Tuning a nanobody against a bacterial Mrr domain protein

The starting design is a 116-residue nanobody that sits mainly against a helical patch of its target, a bacterial type IV restriction endonuclease Mrr domain-containing protein. All structures here are computed models of the pair, and the binding outcomes are predictions drawn from them, not measurements.

Target: MSSATSNAFELVKLIQRKAPEYLDLLTASTEVEFLVAFDSLLARAVNHLEKNARNLSGLGEEGLTAVLVGVLSMPGLSVTQETNSNGHVDVTVEADHCNPPRIVLGEAKIYSGPAYHIKGMTQLIGRYTTGREGRGLLIVYVQNENISGLTKSLRTRLDTILPLQQSGPTCDCSLKWSFTSRHKHSCGDEVEAVHVMCNLYIG

Starting nanobody: QVQLQESGGGLVQAGGSLRLSCAASGNVYSTYLMGWYRQAPGKEREFVAGILRRFTFYADSVKGRFTISRDNAKNTVYLQMNSLKPEDTAVYYCAALNVRTLELYWGQGTQVTVSS

Predicted complex (target, then binder):
Amino acid sequence: MSSATSNAFELVKLIQRKAPEYLDLLTASTEVEFLVAFDSLLARAVNHLEKNARNLSGLGEEGLTAVLVGVLSMPGLSVTQETNSNGHVDVTVEADHCNPPRIVLGEAKIYSGPAYHIKGMTQLIGRYTTGREGRGLLIVYVQNENISGLTKSLRTRLDTILPLQQSGPTCDCSLKWSFTSRHKHSCGDEVEAVHVMCNLYIG
Amino acid sequence: QVQLQESGGGLVQAGGSLRLSCAASGNVYSTYLMGWYRQAPGKEREFVAGILRRFTFYADSVKGRFTISRDNAKNTVYLQMNSLKPEDTAVYYCAALNVRTLELYWGQGTQVTVSS
């Protein structure tokens, strides 16, 4: 075994101890493996923001998203942010080491009621072009108290009106308060939006 | 740990301009959201402006009047305040938010007073 091989093995063991989800991301060979690894990273990033909500006070949609992008950015995972002329914030996550590259689309909003939320869904769903895009995230910063109640009311509304060709009720996901919705797309398949509910209430 | 030193505060007439500076003790370009907060008497400290990499952010109350910028060679962040109003009177604090740890560091503050 060469010295270079031994040093690489020790580096991998260090990464496995310190950031096992990073190895999962780098070694993902399917879209499913990538999304599982990415969901784990996203959950940790959301929890990290929530634990530090006081330090994020006042930043607005663009500032909060710049921080989230910074937390999510790691070698092998390119996370970029754009603010368009209407002020809404686009996020693009790309794993360049994958063949084909894996892409996650995002929109970010400060929660301001169901109508504004649906506007965010419209913006996110409009970013799906051919339907080959992996997953869409609607990242929602909740600065109001009672995120649990707000989320329940929001889901009841979405399950009732089924906006944007929503296919049935919203579903639970592993991240607390967060949920998914599925929508018919012109490609003939359904696309999935993950509504990432981030609790930034500081009381 | 980052240390922050503000300068440039003072007294200015309404409609006037003032430029605040914040010197940081280390490289803050990619790892810190640098910003300005302000606190008027009897009010809570509020966000004014921030800069992270190429992105800038402003509170609605200062958009179009204030500009945040930086000189990376000097590790210094600036707040150019134009068209000042009496309601801009406050102690202005430089802040550095580490985007990975989310720890927030503060300067000592500098007084800005806008007279009618």
């Amino acid at each position: 075994m060469s010295s270079a091989t031994s040093n690489a093995f020790e580096l991998v063991k260090l990464i496995q101890r310190k950031a096992p989800e990073y190895l999962d991301l780098l070694t993902a060979s399917t879209e499913v493996e990538f999304l599982v690894a990415f969901d784990s990273l996203l959950a940790r990033a959301v929890n990290h923001l929530e634990k530090n909500a006081r330090n994020l006070s006042g930043l607005g949609e663009e500032g909060l998203t710049a921080v989230l992008v910074g937390v999510l950015s790691m070698p092998g995972l390119s996370v970029t942010q754009e603010t368009n002329s209407n002020g809404h914030v686009d996020v693009t996550v790309e794993a360049d080491h994958c063949n084909p590259p894996r892409i996650v689309l995002g929109e970010a909003k400060i929660y301001s009621g169901p109508a504004y939320h649906i506007k965010g869904m419209t913006q996110l769903i409009g970013r799906y072009t051919t339907g080959r895009e992996g997953r869409g995230l609607l990242i929602v910063y909740v600065q109001n108290e009672n995120i649990s109640g707000l989320t329940k009311s929001l889901r009841t509304r979405l399950d009732t009106i089924l906006p944007l060709q929503q296919s049935g009720p919203t579903c639970d996901c592993s991240l607390k308060w967060s949920f998914t919705s599925r929508h018919k797309h012109s490609c003939g398949d359904e696309v999935e939006a993950v509504h990432v509910m981030c609790n930034l209430y500081i009381g | 740990q980052v240390q922050l030193q503000e300068s440039g505060g003072g007294l200015v007439q309404a409609g006037g301009s003032l430029r605040l500076s914040c010197a940081a003790s280390g490289n803050v370009y990619s790892t810190y959201l640098m910003g300005w907060y302000r606190q008027a008497p009897g009010k809570e400290r509020e966000f004014v402006a921030g800069i992270l990499r190429r992105f800038t952010f402003y509170a609605d109350s200062v958009k179009g009047r204030f500009t945040i910028s930086r000189d990376n060679a000097k590790n210094t962040v600036y707040l150019q305040m134009n068209s000042l109003k009496p309601e801009d009177t406050a102690v202005y604090y430089c802040a550095a938010l580490n985007v990975r740890t989310l720890e927030l560091y503060w300067g000592q503050g500098t007084q800005v007073t806008v007279s009618s």

Numbering runs sequentially along each chain rather than by an antibody scheme. The nanobody's CDR3 lies along the target's His48, Leu49, Asn52 and Asn55, while CDR2 covers Glu62, Gly63, Ala66 and the strand residue Gln81. CDR1 and the framework meet the target loop from Ser57 to Leu59. Each design below is built on the incumbent, the best so far, and compared with it.

L102Y changes the CDR3 leucine that rests on the target's His48, Leu49 and Asn52 and hydrogen bonds to Asn55 through its backbone. After this mutation, the binder is predicted to show a large loss in affinity. No reliable pose emerges, so there are no new contacts to read, but a rigid phenol ring may be too bulky here.

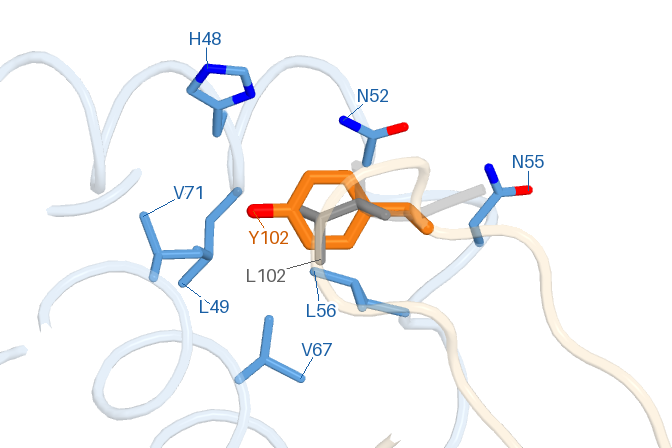
L102Y near target His48, Leu49, Asn52 and Asn55, with the old side chain gray, the new one orange and target residues blue. Only one of the repeated predictions is pictured each time, with dashes for its possible hydrogen bonds; only those that persist from model to model count as bonds in the text.

L33D replaces a CDR1 leucine that leans on the target's Leu59. Per the model, it probably lowers affinity sharply. The complex has no dependable geometry, and my guess is that a carboxylate pays heavily for giving up water beside a nonpolar partner.

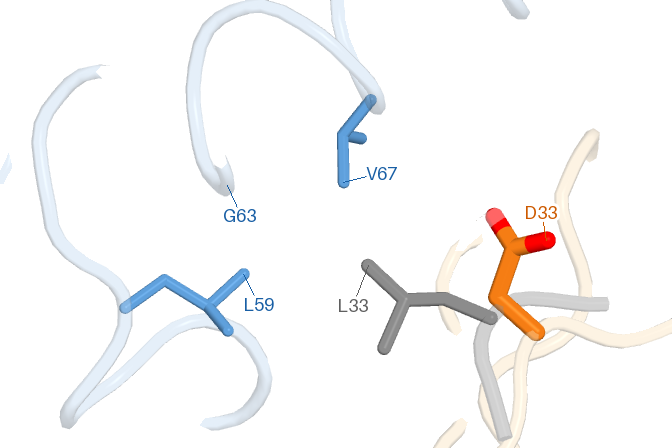
L33D with target Leu59, Gly63 and Val67.

L102N puts a small amide in place of the leucine against target His48, Leu49 and Asn52. Predicted affinity is diminished versus the incumbent. The pose is again uncertain. Asparagine resembles leucine in outline, so the loss suggests that nonpolar character matters as well as shape.

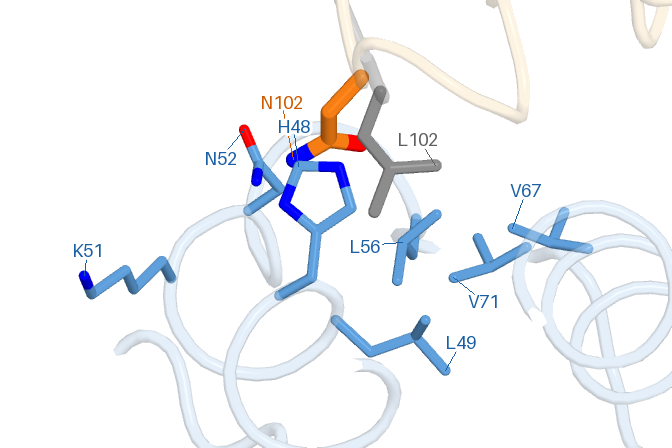
L102N laid onto the earlier design's pose, with target His48, Leu49, Asn52 and Leu56.

F55I swaps the CDR2 phenylalanine lying against the target's Gln81. The modelled binder is likely tighter, and it becomes the incumbent. Ile55 touches the same glutamine, so the contacts don't explain the gain, though a compact beta-branched side chain may suit the loop better.

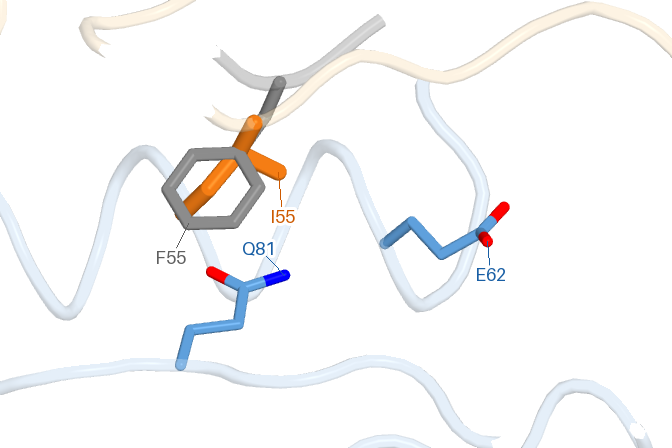
F55I beside target Glu62 and Gln81.

L52G removes the CDR2 side chain that sits on the target's Ala66. With it gone, the binder is expected to show a large gain in affinity, and the mutation is kept. Gly52 has no stable contact, but the nanobody's Leu33 now reaches Ala66 and its Leu97 meets target Val67. Leucine at 52 may have kept those neighbors from settling onto the helix.

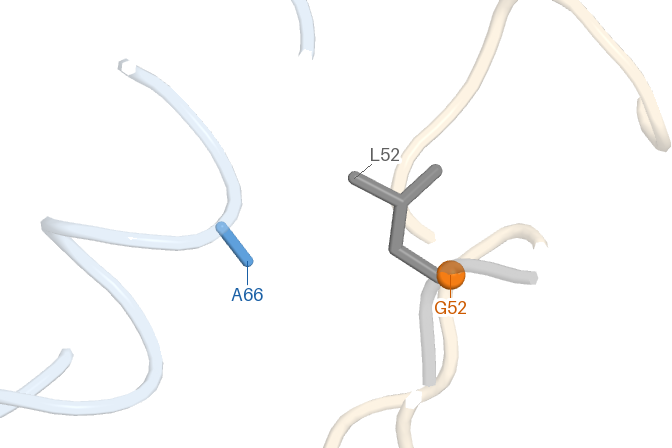
L52G next to target Ala66.

L102T shortens the side chain nestled against target His48, Leu49 and Asn52. The model says it probably weakens binding a great deal. Thr102 keeps His48, Asn52 and the backbone bond to Asn55, and adds a hydrogen bond to Asn52. It no longer reaches Leu49, however, and the nanobody's Leu97 leaves Val67. The polar bond apparently cannot pay for the lost nonpolar packing.

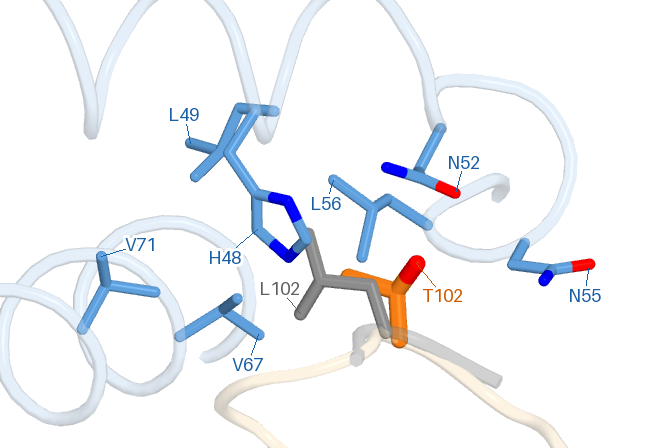
L102T among target His48, Leu49, Asn52 and Asn55.

F57P replaces the CDR2 ring covering the target's Glu62 and Gly63. Computed affinity falls far below the incumbent's. Pro57 still touches both and the nanobody's Ile55 picks up Ala66, but its Leu33 and Leu97 lose Ala66 and Val67, respectively. Proline offers less surface and restricts the backbone, which plausibly shifts how the whole binder sits.

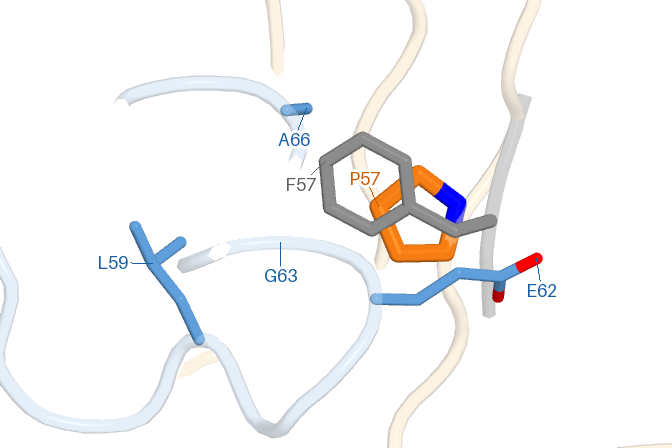
F57P with target Leu59, Glu62, Gly63 and Ala66.

L102Q tries a longer amide where leucine meets target His48, Leu49 and Asn52. The prediction is a looser binder. Gln102 hydrogen bonds to Asn52, keeps the backbone bond to Asn55 and touches Leu56 and Val67, but gives up His48 and Leu49. The nanobody's Phe57 gains Leu59 and its Val99 gains Val67, while Leu97 loses Val67 and Arg100 loses its backbone bond to His48. The new contacts seem a poor trade for the grip around His48 and Leu49.

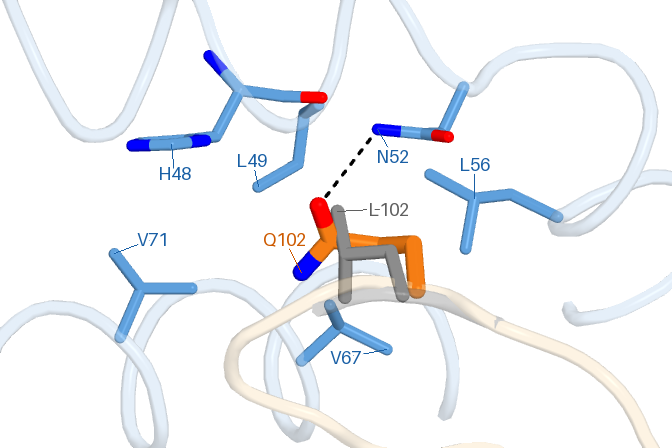
L102Q with target His48, Leu49, Asn52, Leu56 and Val67.

L104Q alters another CDR3 leucine, the one resting on the target's Asn55. After the swap, the binder is predicted to lose affinity. Gln104 still lies against Asn55, so the contacts offer little explanation. Leucine may simply gain more from being shielded from water there.

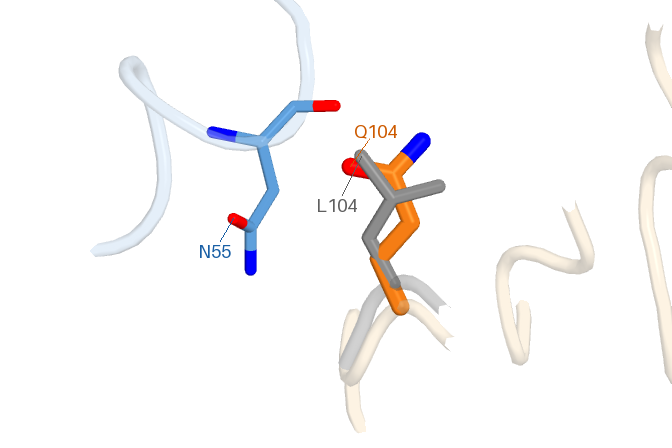
L104Q against target Asn55.

L102G+L104V trims both leucines, the first from target His48, Leu49 and Asn52 and the second from Asn55. Per the model, the pair probably cuts affinity severely. No trustworthy pose is found. Less nonpolar surface and a floppier CDR3 are reasonable suspects, but the blame can't be divided between the mutations.

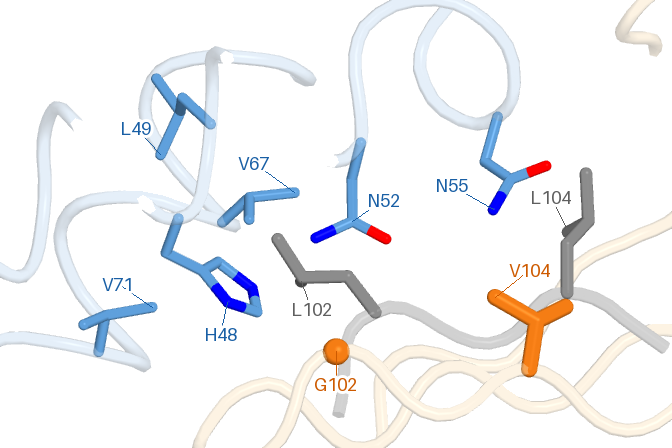
L102G+L104V with target His48, Leu49, Asn52 and Asn55.

G52Y+R54Y places two tyrosines in CDR2, where Gly52 has no lasting contact and Arg54 only grazes the target's Thr80. Predicted affinity improves, making this the incumbent. Tyr52 lies on Ala66 and Gly70, Tyr54 finds no consistent partner, and the nanobody's Ile55 takes up Ala66 as Leu33 lets it go. Alanine and glycine leave a shallow helix surface that could suit a flat ring, so leucine's earlier trouble at 52 may have been shape more than size. Still, neither tyrosine is tested alone, so the credit goes to the pair.

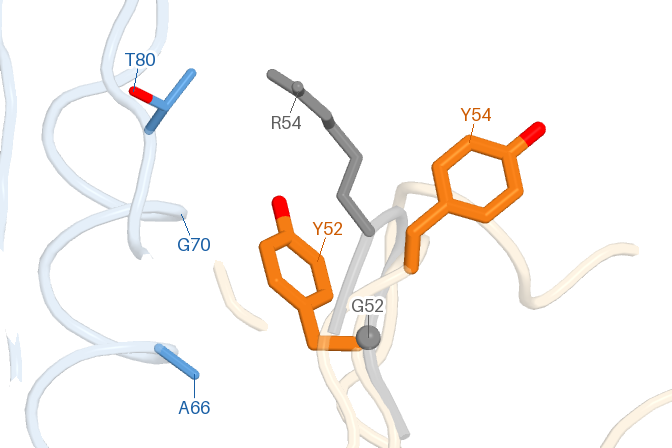
G52Y+R54Y with target Ala66, Gly70 and Thr80.

L102R brings a long, positively charged side chain to the leucine's place by target His48, Leu49 and Asn52. The binder is likely much looser in the model. With no credible pose to inspect, I can only infer that the charge and length fit badly into a partly nonpolar site.

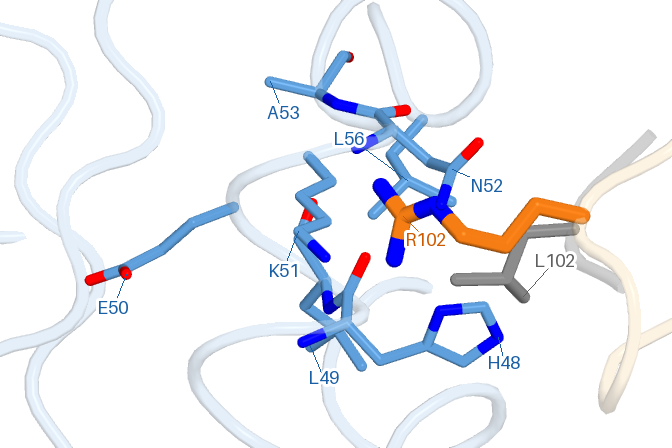
L102R laid onto the earlier design's pose, with target His48, Leu49, Lys51 and Asn52.

L97F enlarges the CDR3 leucine that now contacts the target's Leu56 and Val67. After this change, the binder is expected to show a steep drop in affinity. Phe97 keeps both partners and extends to Asn55, while the nanobody's Leu104 loses that residue. The ring probably crowds its neighbor, so being hydrophobic isn't enough.

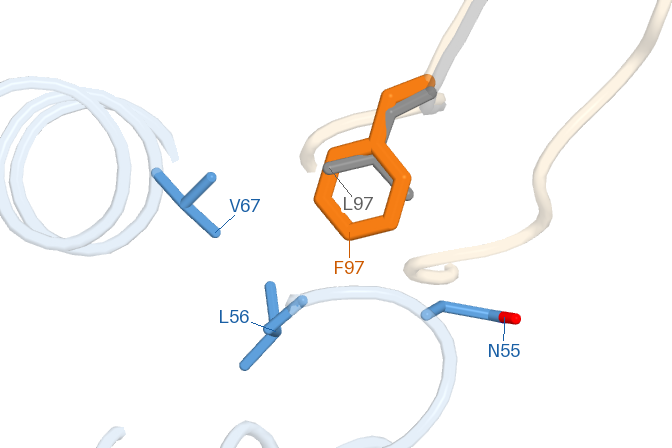
L97F with target Asn55, Leu56 and Val67.

L104D puts an acid in place of the leucine on target Asn55. The model suggests it lowers affinity greatly. The pose can't be established with confidence. Together with the milder loss for glutamine, this suggests that the position dislikes polarity, and a negative charge especially.

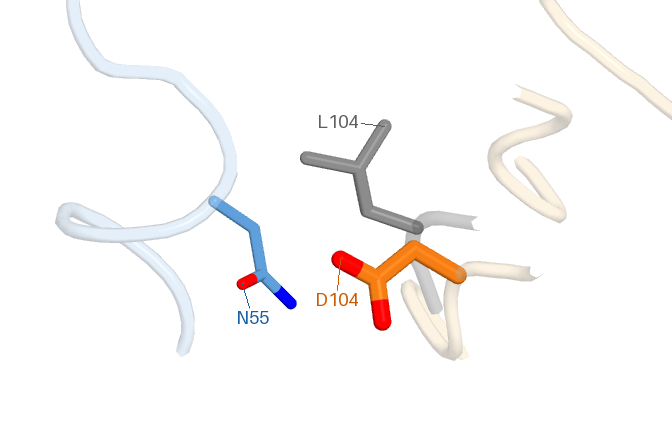
L104D near target Asn55.

I55L moves a branch point in the CDR2 side chain touching the target's Ala66 and Gln81. Computed affinity is reduced relative to the incumbent. Leu55 keeps both contacts and the nanobody's Phe57 even gains Ala66, so the cause isn't evident. Since isoleucine also beats phenylalanine here, branching next to the backbone may be what helps.

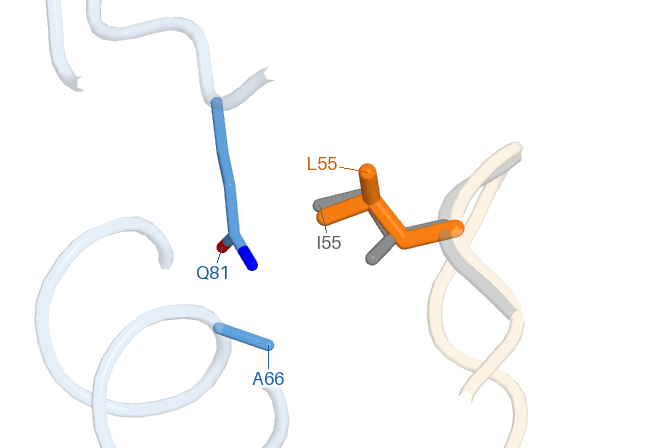
I55L with target Ala66 and Gln81.

Y52R+T56I replaces the tyrosine on target Ala66 and Gly70, along with a threonine that just brushes Glu62. The result is a binder predicted to be looser. Arg52 only skims Ala66, Val69 and Gly70, Ile56 remains marginal at Glu62, and the nanobody's Leu97 loses Leu56. Losing the ring's cover on the helix is a plausible cause, although the two mutations aren't separated.

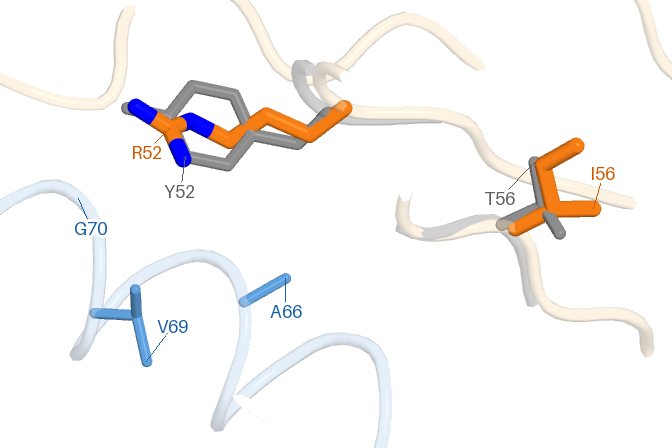
Y52R+T56I with target Ala66, Val69 and Gly70.

T101N changes a CDR3 threonine that now makes only glancing contact with the target's His48 and Asn52. After the mutation, the binder is predicted to bind about as well as the incumbent, which stays in place. Asn101 is equally peripheral, and the nanobody's Phe57 adds a contact with Leu59. One small polar residue seems to serve as well as the other at this edge.

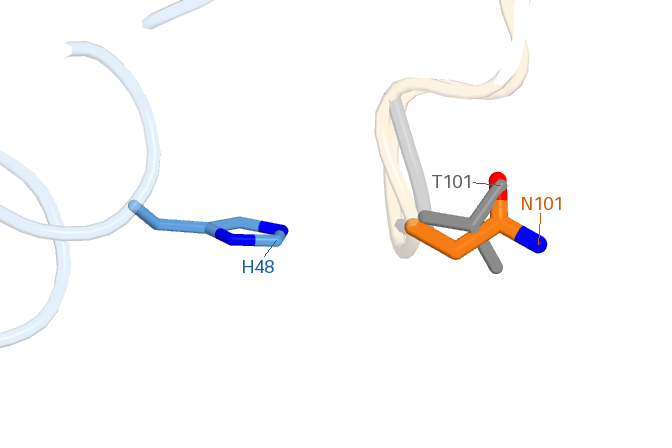
T101N beside target His48.

The best design overall is the one from G52Y+R54Y, which carries L52Y+R54Y+F55I relative to the start. It is predicted to bind far better than the starting nanobody, with a confidently modelled interface.

Best nanobody: QVQLQESGGGLVQAGGSLRLSCAASGNVYSTYLMGWYRQAPGKEREFVAGIYRYITFYADSVKGRFTISRDNAKNTVYLQMNSLKPEDTAVYYCAALNVRTLELYWGQGTQVTVSS

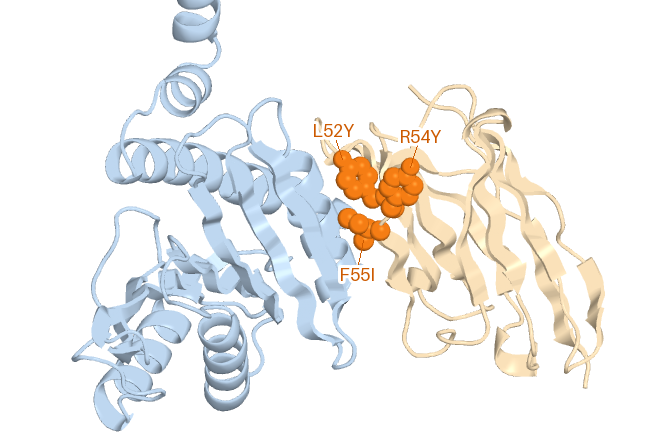
The whole final complex, with the target pale blue, the binder pale orange and side chains that differ from the start as orange spheres.

For this target, the predictions favor well-fitted nonpolar side chains along the helices. In CDR3, keep Leu102 against target His48, Leu49 and Asn52, since every replacement tried fares worse, even those adding a hydrogen bond. Keep Leu97 on Leu56 and Val67, and Leu104 on Asn55. Backbone hydrogen bonds from the nanobody's Arg100 to His48 and Leu102 to Asn55 complete that side, while position 101 accepts threonine or asparagine.

In CDR2, the predictions favor Ile55 on target Ala66 and Gln81, Phe57 over Glu62 and Gly63, and Tyr52, introduced together with Tyr54, across Ala66 and Gly70. Glycine at 52 is also far preferable to leucine. The nanobody's Phe47 on Gly58 and Leu59 and its Val99 on Gly70 belong to the interface too, but go untested. Avoid aspartate at 33 or 104, polar or charged replacements for Leu102 and Leu104, proline at 57, and aromatic bulk at 97 or 102.